Engineer: How does a binder hold a surface where aspartates sit beside greasy side chains and exposed backbone? That is the problem at this site on a bacterial elongation factor EFG domain-containing protein.

The target: MGAQLIEPIMHVDVFTPDDHVGDVIGDLNRRRGMIKDQMAGATGVRIKGDVPLSEMFGYIGSLRTMTSGRGQFSMEFSHYMPCPQNVAEQVIADVKEANKK

The starting nanobody: QVQLVESGGGLVQAEGSLRLSCLVSGDVTVMYLAGWYRQAPGKQREFVARILQNDSTSYADSVRGRFTISKDNSKKTLYLQMGSLQPEDTAVYYCRLQSSGSYWGQGTQVTVSS

Backbone model:
């Protein structure tokens, strides 16, 4: 396939107490996130990253679980990026399967 | 497998200075967050200072301007420089590390006499 798929990337801003910083960073990395900044604050740490919108589904539930209810986040649209090839191939396969009927 | 060992505690007079060290040993690839906490007799453990992987720092209000956290990645050592010490700073001081896991040191006693 020669077509290039693009996906929305979100600026994500996450707060966590010190106890959960490693878990939060690890989870964002598993969501294809790129950590852009970390800021020490009065009661914990703020972590800023760029994360594909498709990977943010269910994030509030996961964040609450990881941080024992103390984590908070916000996100806003940043830009589009080309999908990684494996992600693009899965999307194409899913569309073909849906069209068979 | 990761151990944190504090040193540098002791008895010091009010307005004095003390430097705590925390040596990190074991297989540590990334120090996402390092910090110092303290616990006075009969009180809960409280935050003192933190330093992040990118050297961003923050301090409890009670020590801001008097204490300085730092680290030396090549020596795997965390420091707390404590100045203008007061009797209220008397506590056991613990270092902390967030890496692949969460680790605490054994603590070192700091006693400030008037």
């Amino acid at each position: 396939m020669g077509a290039q798929l693009i996906e929305p990337i979100m600026h994500v801003d996450v707060f966590t107490p010190d106890d959960h910083v490693g878990d939060v960073i690890g989870d964002l990395n598993r969501r294809r996130g790129m950590i852009k900044d970390q800021m020490a604050g009065a009661t914990g740490v703020r972590i800023k990253g760029d994360v594909p919108l498709s990977e943010m589904f269910g994030y509030i539930g996961s964040l609450r679980t990881m941080t024992s209810g103390r984590g908070q986040f916000s996100m806003e649209f940043s830009h589009y990026m080309p999908c990684p090839q494996n992600v693009a191939e899965q999307v194409i396969a899913d569309v073909k399967e849906a069209n068979k009927k | 497998q990761v151990q944190l060992v504090e040193s540098g505690g002791g008895l010091v007079q009010a307005e004095g200075s003390l430097r705590l060290s925390c040596l990190v040993s074991g297989d540590v690839t990334v120090m996402y967050l390092a910090g110092w906490y303290r616990q006075a007799p009969g009180k809960q453990r409280e935050f003192v200072a933190r330093i992040l992987q990118n050297d961003s720092t923050s301090y409890a209000d009670s020590v801001r301007g008097r204490f300085t956290i730092s680290k030396d990645n090549s020596k795997k050592t965390l420091y707390l420089q404590m100045g203008s010490l007061q009797p209220e700073d008397t506590a056991v001081y613990y270092c902390r590390l967030q890496s692949s896991g969460s680790y605490w040191g054994q603590g070192t006693q700091v006693t400030v006499s008037s």

Analyst: Charges and backbone need polar partners, while greasy patches need cover. Every structure and effect on binding here comes from computed prediction, not measurement. Numbering runs sequentially along each chain, without an antibody scheme, and substitutions are always in the binder.

Engineer: R50 in CDR2 forms a salt bridge with target D18 and hydrogen-bonds to the G41 backbone. Binder S58 also bonds there, while S99 in CDR3 grazes target G22. How does R50Y+S58H+S99N alter recognition?

Analyst: Predicted recognition worsens greatly, with no dependable binding geometry. Losing the salt bridge is a plausible cause, but the substitutions are confounded.

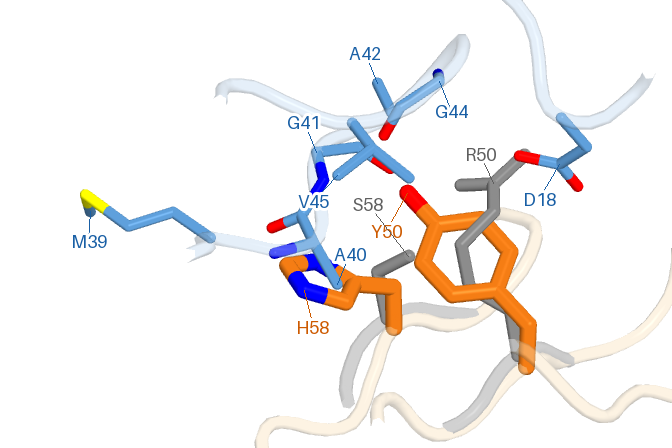
R50Y and S58H overlaid on the earlier pose near target D18, A40 and G41, with old side chains gray, new ones orange and target residues blue. In every panel, a dashed line is a polar contact in that particular model; some don't hold up in repeat predictions, and the text doesn't count them.

Engineer: S56 in CDR2 bonds to the target's A40 backbone. Would S56D tighten or loosen the grip?

Analyst: Loosen it, in the prediction. The bond survives, so contacts don't explain this. An already acidic target may disfavor another carboxylate.

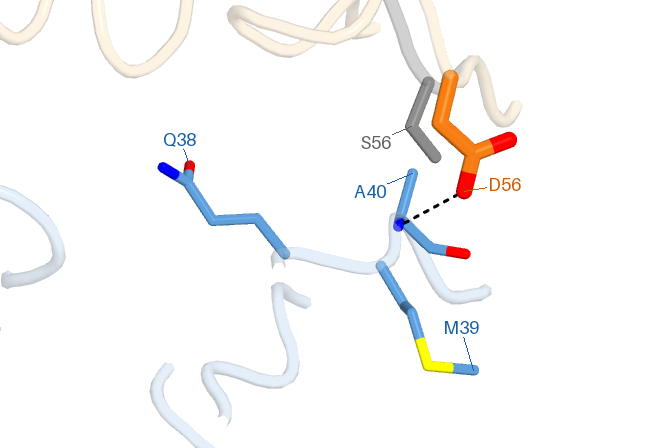
S56D beside target Q38, M39 and A40.

Engineer: Y32 in CDR1 rests against target I25, and R50 pairs with target D18. Does Y32I+R50Q make a better binder?

Analyst: No, a much worse one computationally, without a settled pose. Glutamine lacks the charge and isoleucine the broad ring; either could matter.

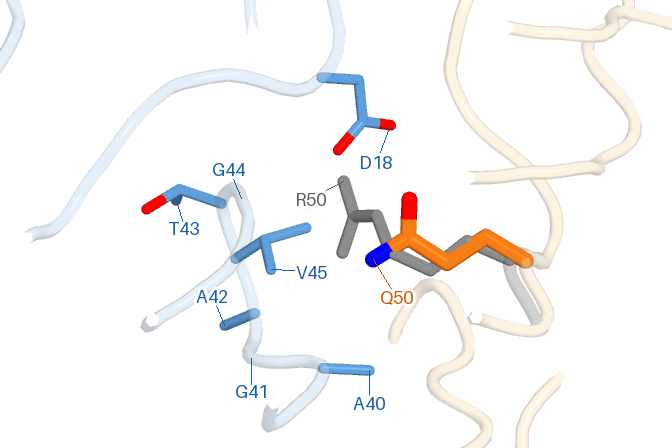
R50Q overlaid on the earlier pose near target D18 and G41.

Engineer: L33 in CDR1 touches target D18 and V21. Q98 in CDR3 bonds to the target backbone at D19 and G22, as S58 does at G41. Is binding diminished in L33N+S58N+Q98R?

Analyst: Yes, predicted binding falls sharply, and the pose is uncertain. Asparagine may cover target V21 poorly, or arginine may be too long.

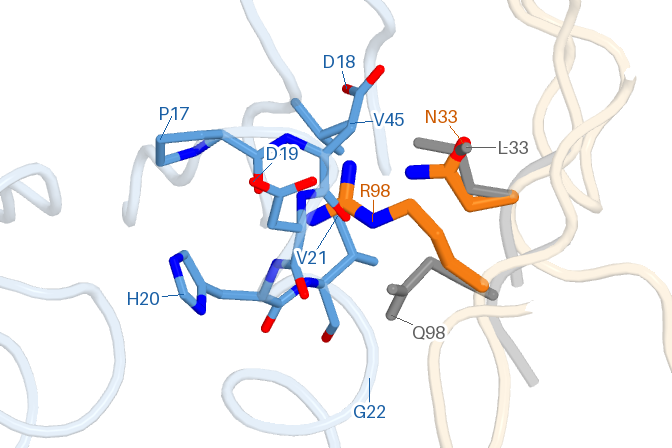
Q98R and L33N overlaid on the earlier pose near target D18, D19 and V21.

Engineer: Besides its polar bonds, R50 lies against target A40 and G44. How does R50L alone alter recognition?

Analyst: Modelled recognition collapses, leaving no reliable pose. This mutant isolates the position. Leucine offers neither charge nor hydrogen bonds, so I infer that arginine's polar tip anchors the interface, consistent with the tyrosine and glutamine mutants.

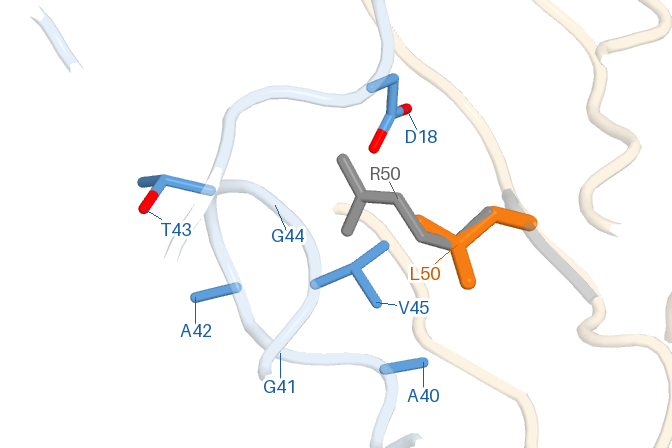
R50L overlaid on the earlier pose near target D18, A40 and G44.

Engineer: N54 in CDR2 bonds to target D37 and the Q38 backbone; S99 only brushes target G22. What would N54D+S99A do to the grip?

Analyst: Loosen it greatly, by prediction, with no clear docking. I suspect the new carboxylate, which replaces a hydrogen-bond donor and could repel target D37.

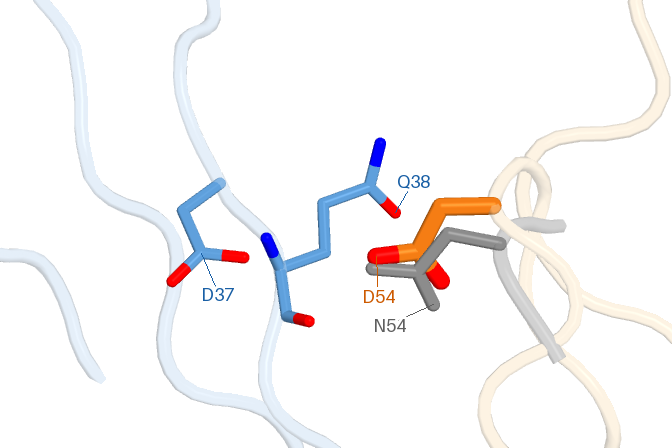
N54D beside target D37 and Q38.

Engineer: L33 covers target V21, and S58 lies against target A40 and G41. Is L33I+S58E a better binder?

Analyst: No, it is expected to be far worse, and its placement is unresolved. Isoleucine branches nearer the backbone and glutamate adds length and charge; their effects can't be separated.

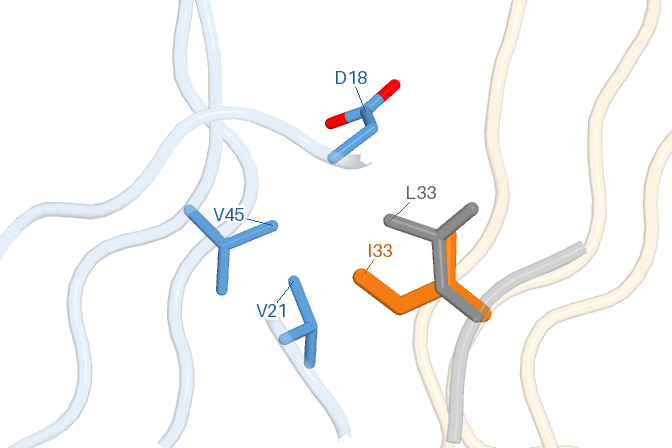
L33I overlaid on the earlier pose near target D18, V21 and V45.

Engineer: N54 bonds to target D37, and S58 to the target's G41 backbone. Does N54L+S58E diminish binding?

Analyst: Yes, severely in the prediction, with no trustworthy pose. Leucine cannot replace the amide's bonds, though S58E, shared with the previous mutant, is also suspect.

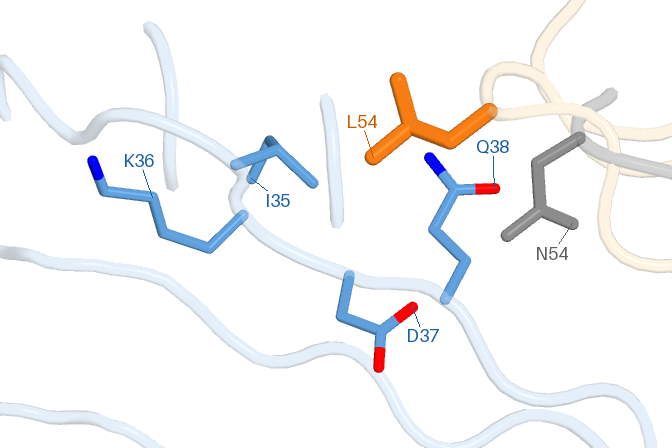
N54L near target D37 and Q38.

Engineer: N54, S56 and Q98 all bond to target backbone, at Q38, A40 and the D19 region respectively. How does N54L+S56W+Q98K alter recognition?

Analyst: Predicted recognition is far poorer, and no convincing complex emerges. Backbone bonds need precise geometry, which these replacements probably disrupt.

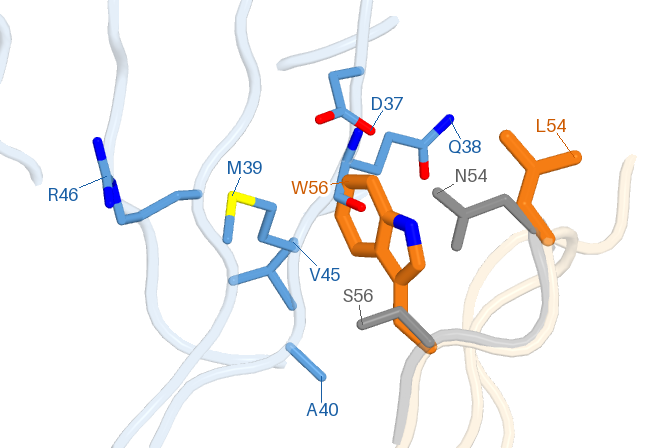
S56W and N54L overlaid on the earlier pose near target D37, Q38 and A40.

Engineer: Y32 meets target I25, while L52 in CDR2 nestles against target Q38, M39, A40 and V45. Would Y32D+L52F tighten or loosen the grip?

Analyst: The modelled grip is much looser, and the pose doubtful. Aspartate is a poor partner for isoleucine, and phenylalanine may overfill leucine's space.

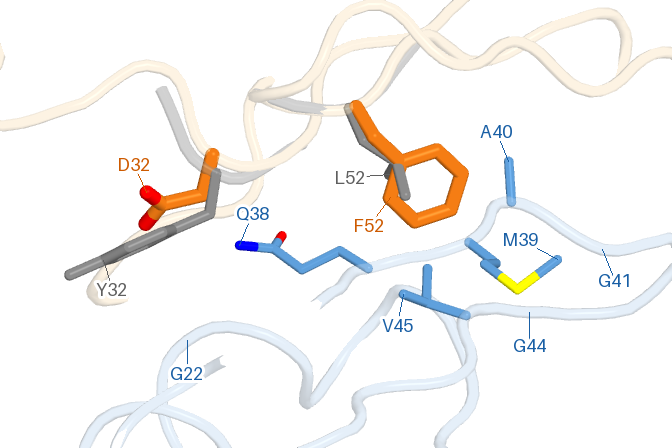
L52F and Y32D overlaid on the earlier pose near target G22, Q38 and V45.

Engineer: S56 bonds to the target's A40 backbone, and its CDR2 neighbor T57 just reaches that residue. Does S56M+T57V improve the binder?

Analyst: No, it is predicted to be far worse, with no secure orientation. Both hydroxyls go, and serine's seems the likelier loss, given its bond.

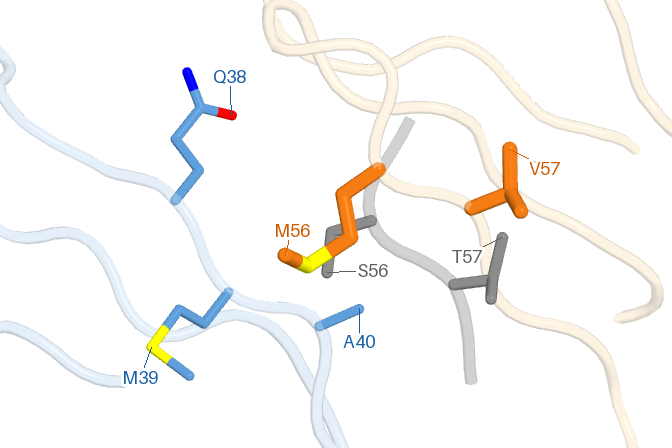
S56M and T57V near target M39 and A40.

Engineer: Y32 leans on target I25. Is binding diminished in Y32W?

Analyst: No; predicted binding is enhanced, and this mutant becomes the incumbent. W32 retains target I25 and reaches Q38, while binder Q98 gains contact with target V21. The larger ring probably spans helix and strand, which the smaller isoleucine and aspartate would struggle to do.

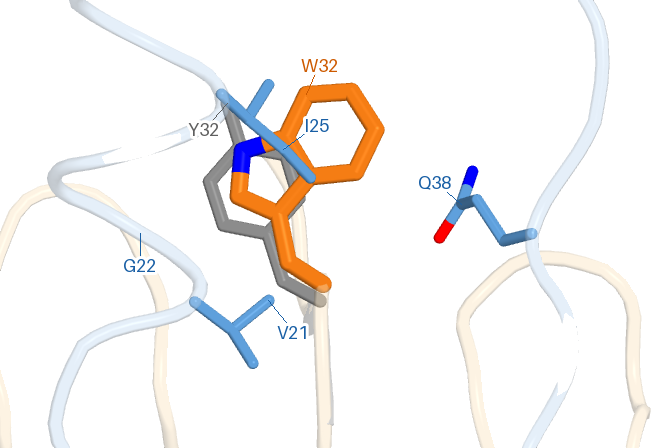
Y32W among target V21, I25 and Q38.

Engineer: On that incumbent, L52 sits against target Q38 and V45, and S56 bonds to the target's A40 backbone. How does L52K+S56Y alter recognition?

Analyst: Computed recognition worsens drastically, with no credible pose. Burying lysine's charge may be costly, and tyrosine may crowd the strand.

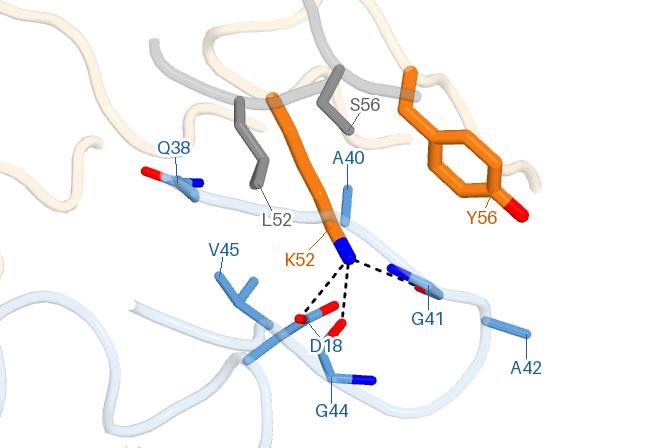
L52K and S56Y near target Q38, A40 and V45.

Engineer: L33 touches target D18 and V21, L52 the strand from Q38 to A40 plus V45, and Q98 the backbone at D19 and G22. What would L33W+L52V+Q98N do to the grip?

Analyst: Tighten it, the prediction says, making a new incumbent. W33 keeps leucine's contacts and hydrogen-bonds to target D18, while binder Y37 loses its bond there. V52 retains target Q38 and V45, and N98 bonds to the target backbone at D18 and D19. W32 adds target I35 and a backbone bond to Q38; R50 leaves target G44 but bonds to the A42 backbone. Shorter neighbors may accommodate the ring, though no substitution earns individual credit.

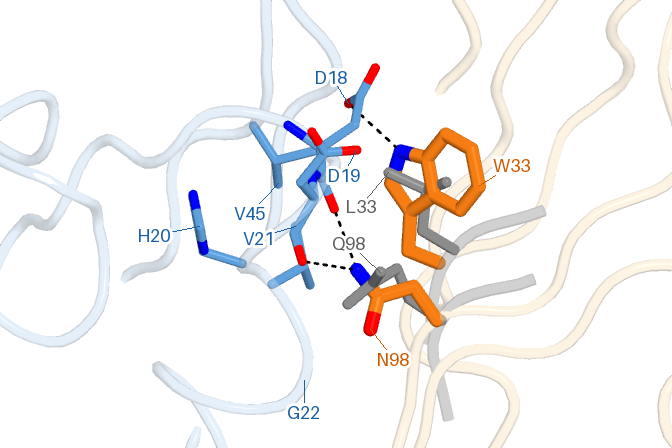
Q98N and L33W near target D18, D19 and V21.

Engineer: Now W33 bonds to target D18 and covers V21, while T57 skims target A40. Does W33F+T57H make a better binder?

Analyst: Yes, by prediction, and it becomes the incumbent. F33 gives up the bond but touches target D18, V21 and V45. Binder Y37 regains its bond to target D18, and R50 its contact with G44. H57 stays marginal, so I suspect phenylalanine's fit, though it isn't isolated.

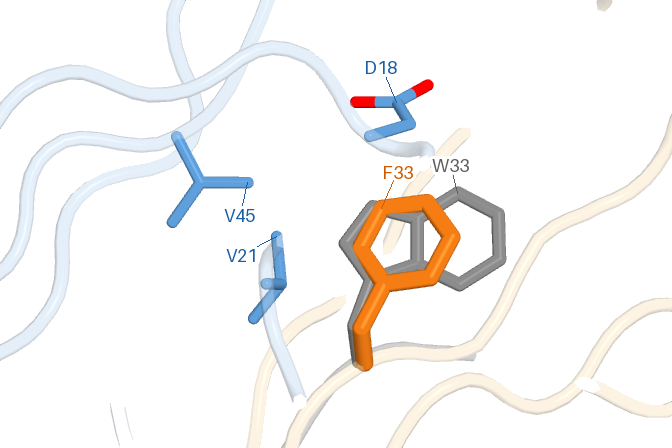
W33F among target D18, V21 and V45.

Engineer: Here S58 touches target A40 and bonds to the G41 backbone. Is binding diminished in S58D?

Analyst: Yes, modelled binding is diminished. D58 touches target A40 and G41, but its backbone partner becomes A42. Serine's small, neutral hydroxyl probably suits this loop better, consistent with the other replacements here.

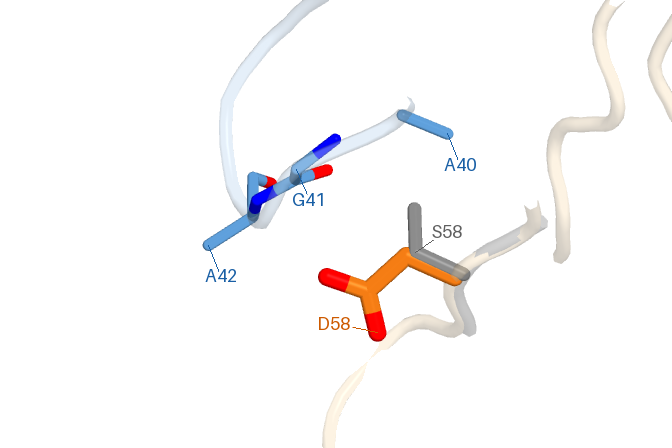
S58D beside target A40, G41 and A42.

Engineer: Which design is best overall?

Analyst: The incumbent, Y32W+L33F+L52V+T57H+Q98N relative to the start. It is predicted to bind far better, with a confidently modelled interface.

Its sequence: QVQLVESGGGLVQAEGSLRLSCLVSGDVTVMWFAGWYRQAPGKQREFVARIVQNDSHSYADSVRGRFTISKDNSKKTLYLQMGSLQPEDTAVYYCRLNSSGSYWGQGTQVTVSS

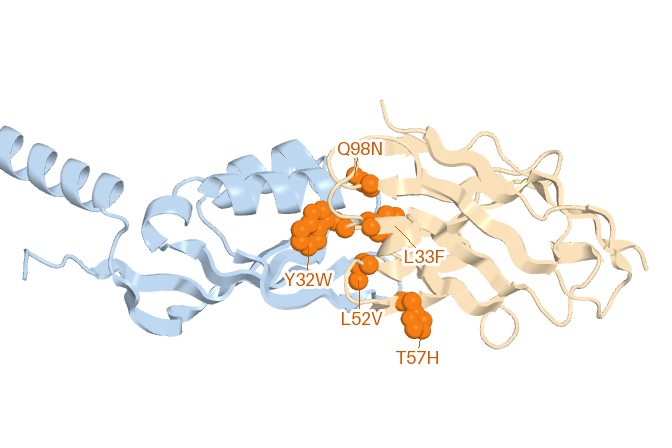
The final complex, target pale blue and binder pale orange, with side chains differing from the start as orange spheres.

Engineer: So what does this target want from a binder?

Analyst: The predictions favor arginine at binder position 50, pairing with target D18 and bonding to the adjacent loop backbone. Binder Y37 also bonds to target D18, and R96 pairs with D19, though neither is varied. They favor tryptophan at 32, across target I25, I35 and Q38. In combination, they favor phenylalanine at 33 and compact valine at 52 around target V45, with asparagine at 98 meeting backbone. Small, neutral hydrogen-bonding side chains suit binder positions 54, 56 and 58. They disfavor losing R50, acids at 56 or 58 and probably 54, and, less certainly, bulk or charge at 52 and bulky or greasy replacements for CDR2's backbone-bonding residues.